Interviewer: What is the target, and where does the binder sit?

Designer: It is an ABM domain-containing protein from Eubacteriales, possibly just one domain of it. Our nanobody is modelled on a mostly helical surface, where a hydrophobic patch is bordered by polar and charged residues. Every structure and effect on binding we discuss is computed, not measured.

Interviewer: Numbering runs sequentially along each chain, with no antibody scheme.

The target sequence is: MHEITLIVKYFIKDDMLNEFLAVLKNNGFPEVVQSENGCIEYNYFVPAFGKENVVVLIEKWESEKLQKEHLNTPHMQKMKTFKDSFVEKTTVEIF

The starting nanobody is: QWQLVESGGGLVQAGGSLRLSCTASGFISNIILEAWYRQTAGNEREWVAFIYRDGDTSYAKSVKGRFTISRDNAKNTVYLQMNSLKPEDTAVYYCATFRRLTRRKVKKHWGQGTPVTVSS

Co-folded model of the target and the binder:
């Protein structure tokens, strides 16, 4: 099985960045995902200059199957309920 | 122009309960979420709870399990039920409505605040 890497970009609505990060933290992110089976890396990054209101998430998983199972966890289902209140657009690149 | 008016604050003993209300004086379009924040002297406002358009909620860790945010759309009112109050919950509580102005732009509207004091 080959590892996969995802680069996820969350394009945040104006003036909502701190709220998004706070809600993520209080729902256990990133640590709750880092504890999942097959999670090699799961970390959020904010661009140093803050020009773009974007949060970058870098994920690495032992397999595509395990990454798909991650998407069905209760914490990911919860994240889906609040994400669109803060995030205008999400892009995903898979390597 | 509409306003957000908080009520229900006051003095309560530790272990007690209060229910805060936040009523909008007029129609507010394009609401993303409604919120409660709180502020202690010398500190920035901190979020306490969000309620989203679909009715789901998020809570700060310090209040989860003790506070409940809810909404009555017929009354244009958002509530914060505060149970098992602690002295550290003492603050001015602000309601807020976050409104979409454009696809990307958000306007945050704040009430004037309602003081809550929890005595030991």

Each trial is compared with the baseline, the best design so far. What happens with Y52L, in the binder's CDR2?

Designer: It ranks worse. The tyrosine lies against the target's F82, S85 and F86, and with leucine the complex has no reliable predicted arrangement. Leucine is hydrophobic too, but it probably cannot replace a broad ring beside two phenylalanines.

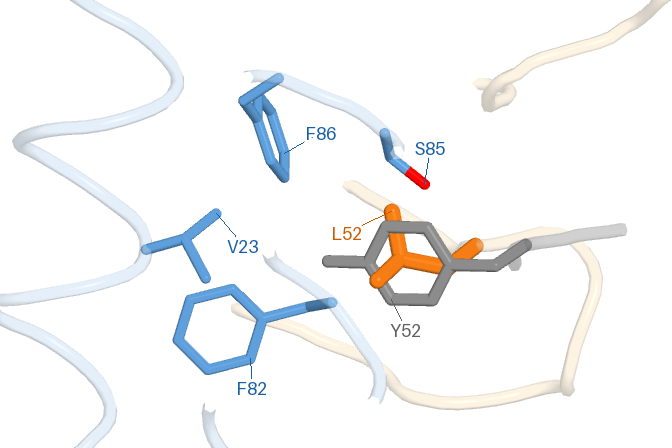
Y52L is shown with the old side chain in gray, the new one in orange, and target residues V23, F82, S85 and F86 in blue. These views use one predicted model apiece and draw its polar contacts as dashes; the text counts only contacts that most of the models share.

Interviewer: And I32T, in CDR1?

Designer: Predicted binding is reduced. Isoleucine rests on the target's S85, while the threonine variant cannot be placed with certainty. A smaller, more polar side chain may give up useful packing.

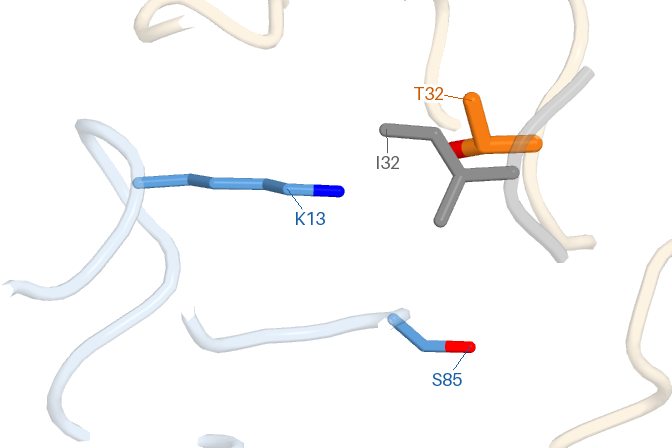
I32T appears with target residues K13 and S85.

Interviewer: What does Y59L do in CDR2?

Designer: It ranks about the same, so the baseline keeps tyrosine. The ring only grazes the target's N26, and leucine makes a backbone hydrogen bond to that residue. Such a bond needs no particular side chain, which may be why the swap matters little.

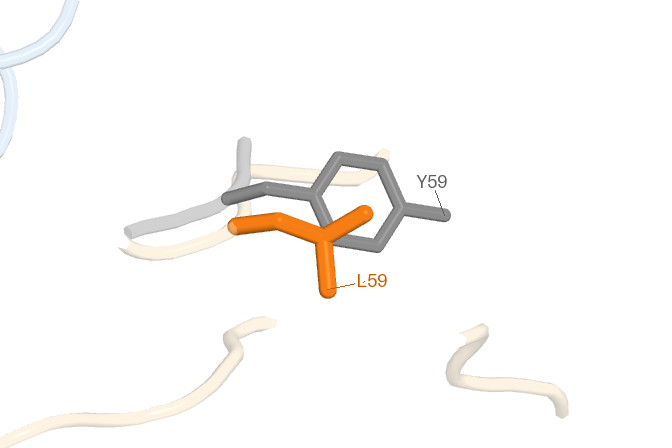
Y59L is shown with no target residue close enough to be drawn.

Interviewer: How does V106W, in CDR3, fare?

Designer: This mutation is predicted to impair binding. Valine fits against the target's K13 and M16, and no dependable pose emerges with tryptophan. The much larger ring may simply lack room.

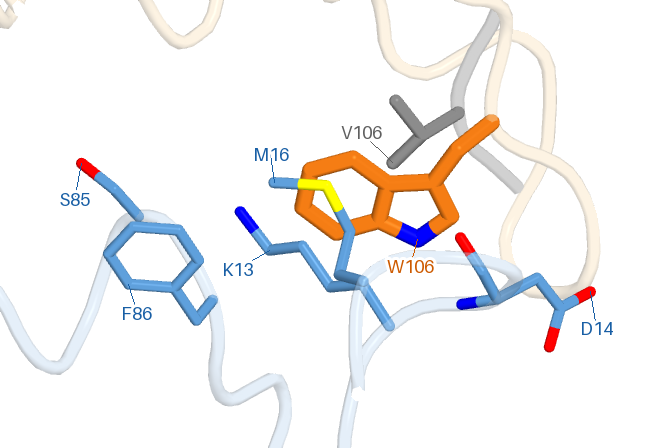
V106W is laid onto the earlier design's pose, with target residues K13, D14, M16, S85 and F86.

Interviewer: What about F50W in CDR2?

Designer: It ranks lower. Phenylalanine contacts the target's E19, V23 and F86, within the hydrophobic patch. The tryptophan variant's placement is uncertain, but I would infer that being aromatic is not enough here, and that ring size matters too.

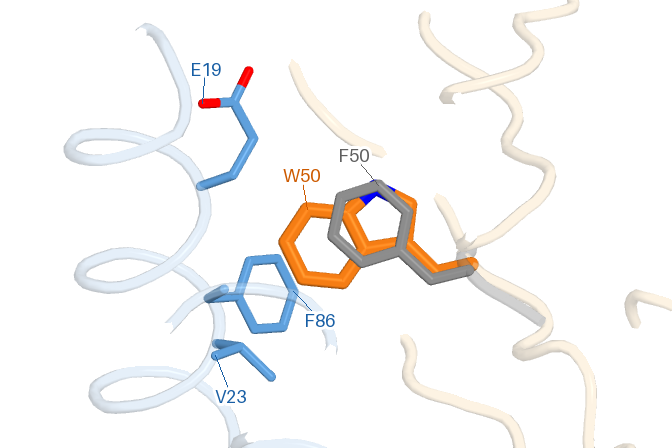
F50W is drawn beside target residues E19, V23 and F86.

Interviewer: And K108N in CDR3?

Designer: That ranks worse. Lysine forms salt bridges with the target's D15 and E19, and also lies against D15 and hydrogen bonds to its backbone. Asparagine yields no trustworthy pose. Being neutral, it cannot form those salt bridges, which probably accounts for the loss.

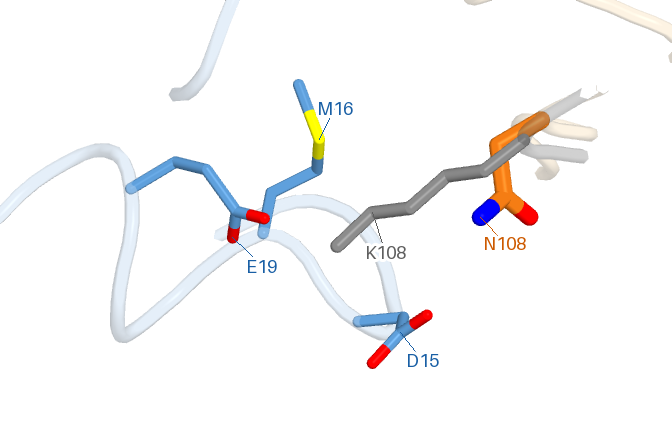
K108N is overlaid on the earlier design's pose, with target residues D15, M16 and E19.

Interviewer: In the same loop, what comes of R103Y?

Designer: Predicted binding is reduced. Arginine leans on the target's E88 and pairs with its charge. The tyrosine variant has no well-defined position on the target, and losing the positive charge is a plausible cause.

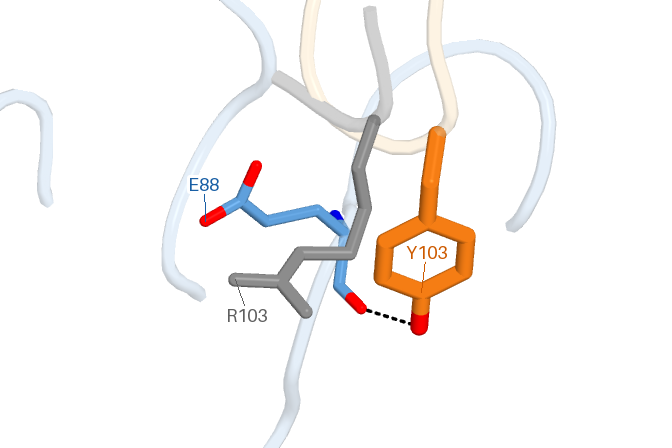
R103Y is shown with target residue E88.

Interviewer: How does V106R compare with the baseline?

Designer: It ranks lower. Valine's packing against the target's K13 and M16 gives way to an uncertain complex. Arginine could be repelled by K13, but since neutral tryptophan also ranks worse, excess size is the simpler explanation for both.

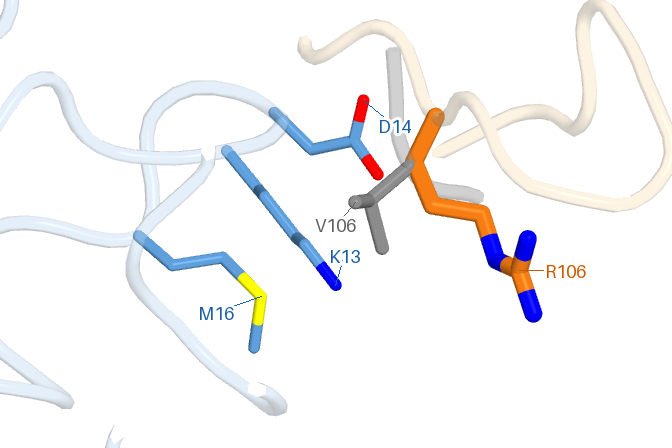
V106R appears with target residues K13, D14 and M16.

Interviewer: What happens with D54G, in CDR2?

Designer: It ranks better and becomes the baseline. Aspartate only brushes the target's T81, and glycine makes no lasting contact. Elsewhere, the binder's K64 gains a hydrogen bond to the backbone of target N26, while the binder's D56 loses its salt bridge to K78 and its hydrogen bond to T81. Those contacts do not explain the gain. Glycine may let the loop turn with less strain.

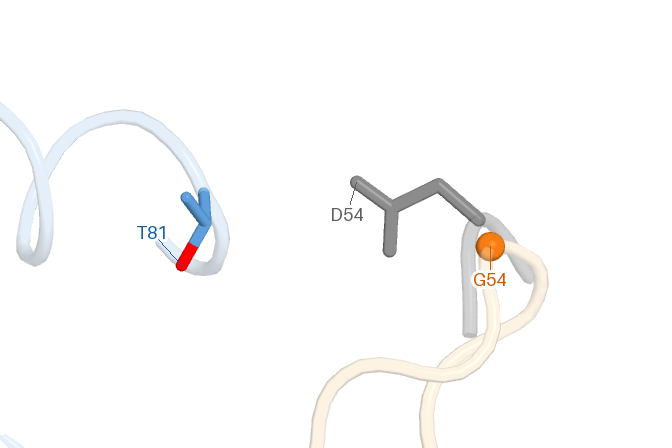
D54G is drawn with target residue T81.

Interviewer: And F98V, in CDR3?

Designer: It ranks far worse. In this baseline the phenylalanine presses against the target's M16, and with valine the nanobody cannot be reliably positioned. Aromatic rings pack well with methionine, and valine is probably too short to fill the same space.

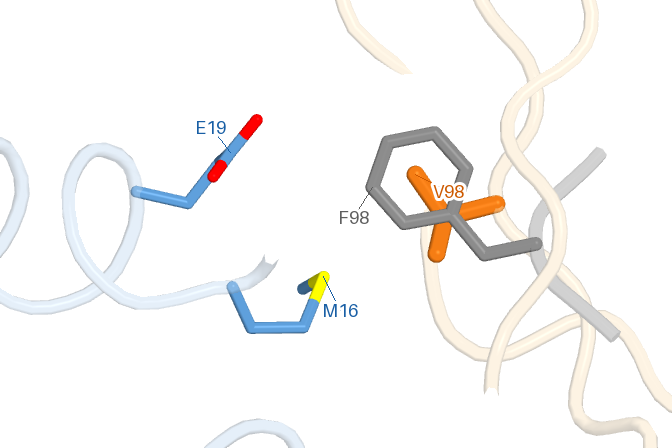
F98V is shown beside target residues M16 and E19.

Interviewer: What does I32Y do in CDR1?

Designer: It is predicted to impair binding. Isoleucine still touches the target's S85, whereas tyrosine leaves the pose unresolved. Both a smaller and a larger replacement rank lower, which suggests a preference for a medium-sized, nonpolar side chain.

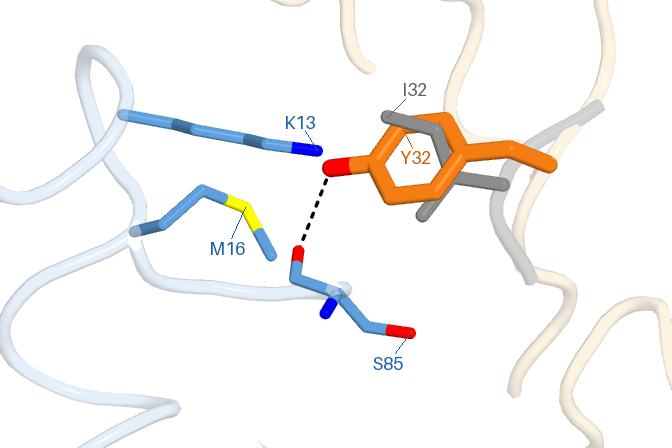
I32Y appears with target residues K13, M16 and S85.

Interviewer: How about S58D, in CDR2?

Designer: Predicted binding is improved, and the mutation joins D54G in the baseline. Serine sits against the target's V23. Aspartate keeps that contact and adds a hydrogen bond to N27 and a salt bridge with K78, while the binder's D56 regains its hydrogen bond to target T81. A short acidic side chain seems well suited to this border between hydrophobic and polar surface.

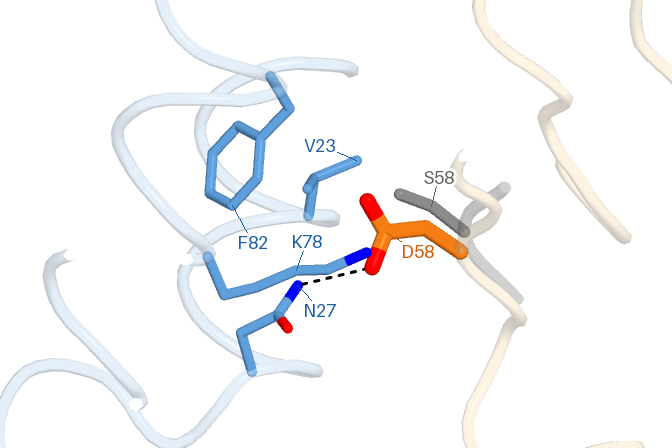
S58D is drawn with target residues V23, N27, K78 and F82.

Interviewer: At that same position, what does D58G do?

Designer: It ranks far lower, so aspartate stays. Glycine has no side chain to meet the target's V23, N27 or K78, and no dependable complex is predicted. That supports the value of aspartate's contacts, though added backbone flexibility could also contribute.

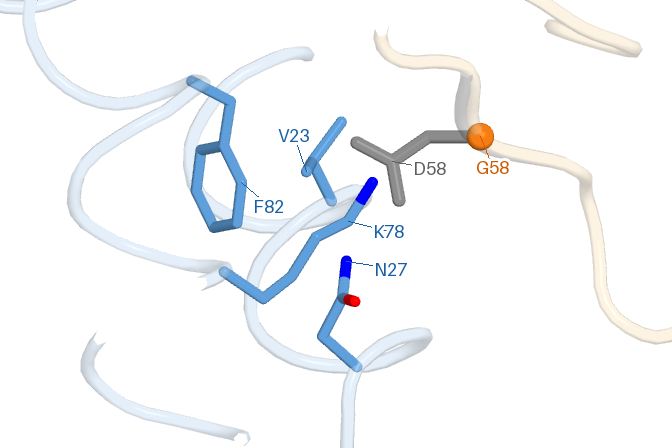
D58G is laid onto the earlier design's pose, with target residues V23, N27, K78 and F82.

Interviewer: And R100E, in CDR3?

Designer: This trial ranks higher, and the mutation is carried forward. Arginine lies near the target's positively charged K13 in the starting design and has no stable contact in the baseline. Glutamate forms a salt bridge with K13, so reversing the charge probably turns an unfavorable neighbor into a partner.

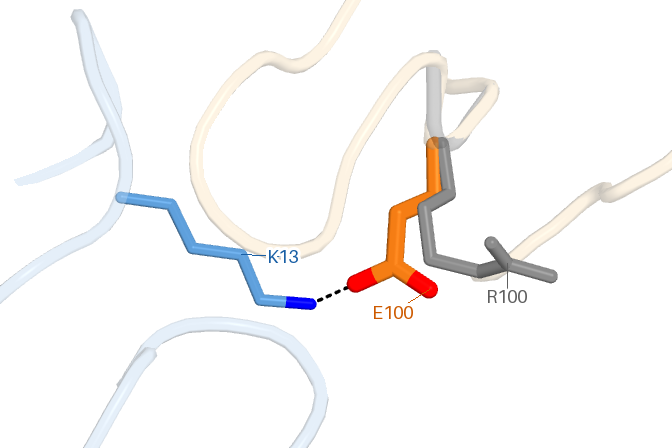
R100E is shown with target residue K13.

Interviewer: What comes of Y52T, in CDR2?

Designer: Predicted binding is greatly reduced. Tyrosine covers the target's F82, S85 and F86, but threonine reaches only F82. Other contacts shift too. The binder's W47 leaves target V23, its T57 loses a backbone hydrogen bond to target K78, and its K64 comes near the like charge of K78. The binder's D58 gains packing with F82 and its K61 a backbone hydrogen bond to N26, apparently too little to compensate. As with leucine, the missing ring is the likely problem.

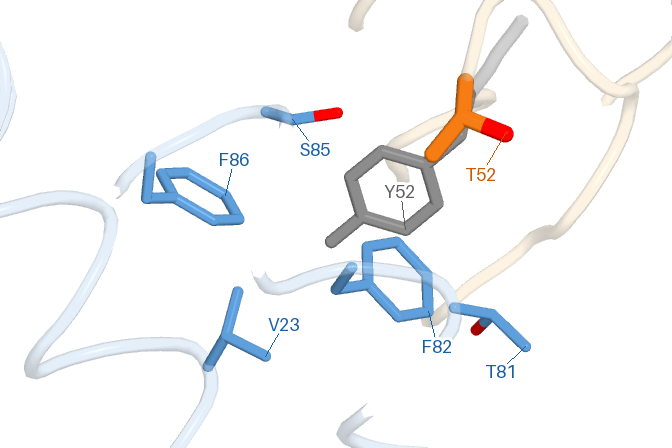
Y52T appears with target residues V23, T81, F82, S85 and F86.

Interviewer: And Y59N, also in CDR2?

Designer: Predicted binding is essentially unchanged, and the baseline stands. Tyrosine's faint contact with the target's N26 becomes a backbone hydrogen bond, and the binder's K61 and K64 also gain hydrogen bonds to N26 that involve backbone atoms. As with Y59L, extra hydrogen bonds need not raise the ranking, perhaps because they only replace bonds to water.

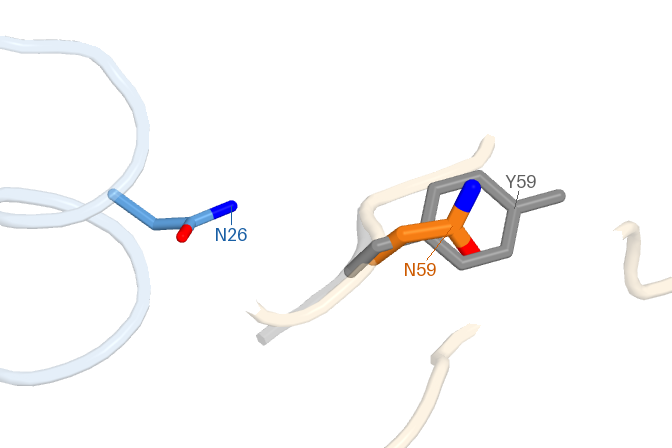
Y59N is drawn beside target residue N26.

Interviewer: Which design ranks best overall?

Designer: The one carrying D54G, S58D and R100E. It ranks far better than the start, and its interface is predicted with confidence.

Its sequence is: QWQLVESGGGLVQAGGSLRLSCTASGFISNIILEAWYRQTAGNEREWVAFIYRGGDTDYAKSVKGRFTISRDNAKNTVYLQMNSLKPEDTAVYYCATFRELTRRKVKKHWGQGTPVTVSS

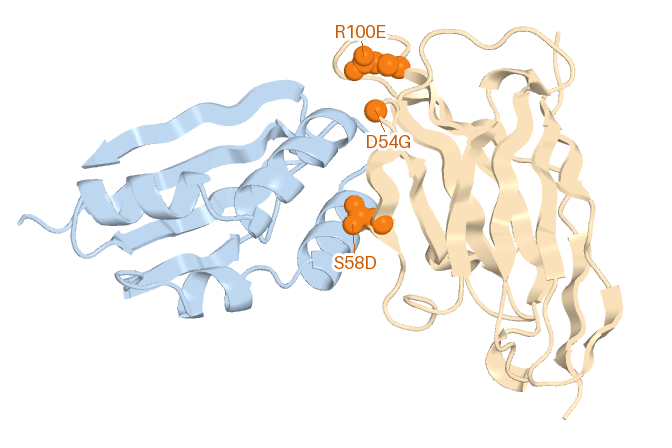
The whole final complex shows the target in pale blue and the binder in pale orange, with side chains that differ from the start as orange spheres.

Interviewer: So what does this target want from a binder?

Designer: The predictions favor aromatic rings over the hydrophobic surface: the binder's Y52 on target F82, S85 and F86, its F50 on E19, V23 and F86, and its F98 on M16. The binder's L33 and W47 add packing and its Y37 hydrogen bonds to target E19, though no trial tests those three.

Around that core, they favor complementary charges. The binder's D58 and E100 meet the target's K78 and K13, while its K108 meets D15 and E19, and its untested R104 meets D14. Arginine is preferred to tyrosine at binder position 103, although in the final model it hydrogen bonds to the backbone of target E88 instead of forming a salt bridge.

Elsewhere on the binder, the predictions prefer compact valine at 106, glycine at 54 and isoleucine at 32, even though the last two make no steady target contact in the final model. Position 59 tolerates both replacements tried. What the predictions argue against is removing the rings at 52 or 98, enlarging the side chains at 50 or 106, neutralizing 58, 103 or 108, and placing a positive charge beside the target's K13.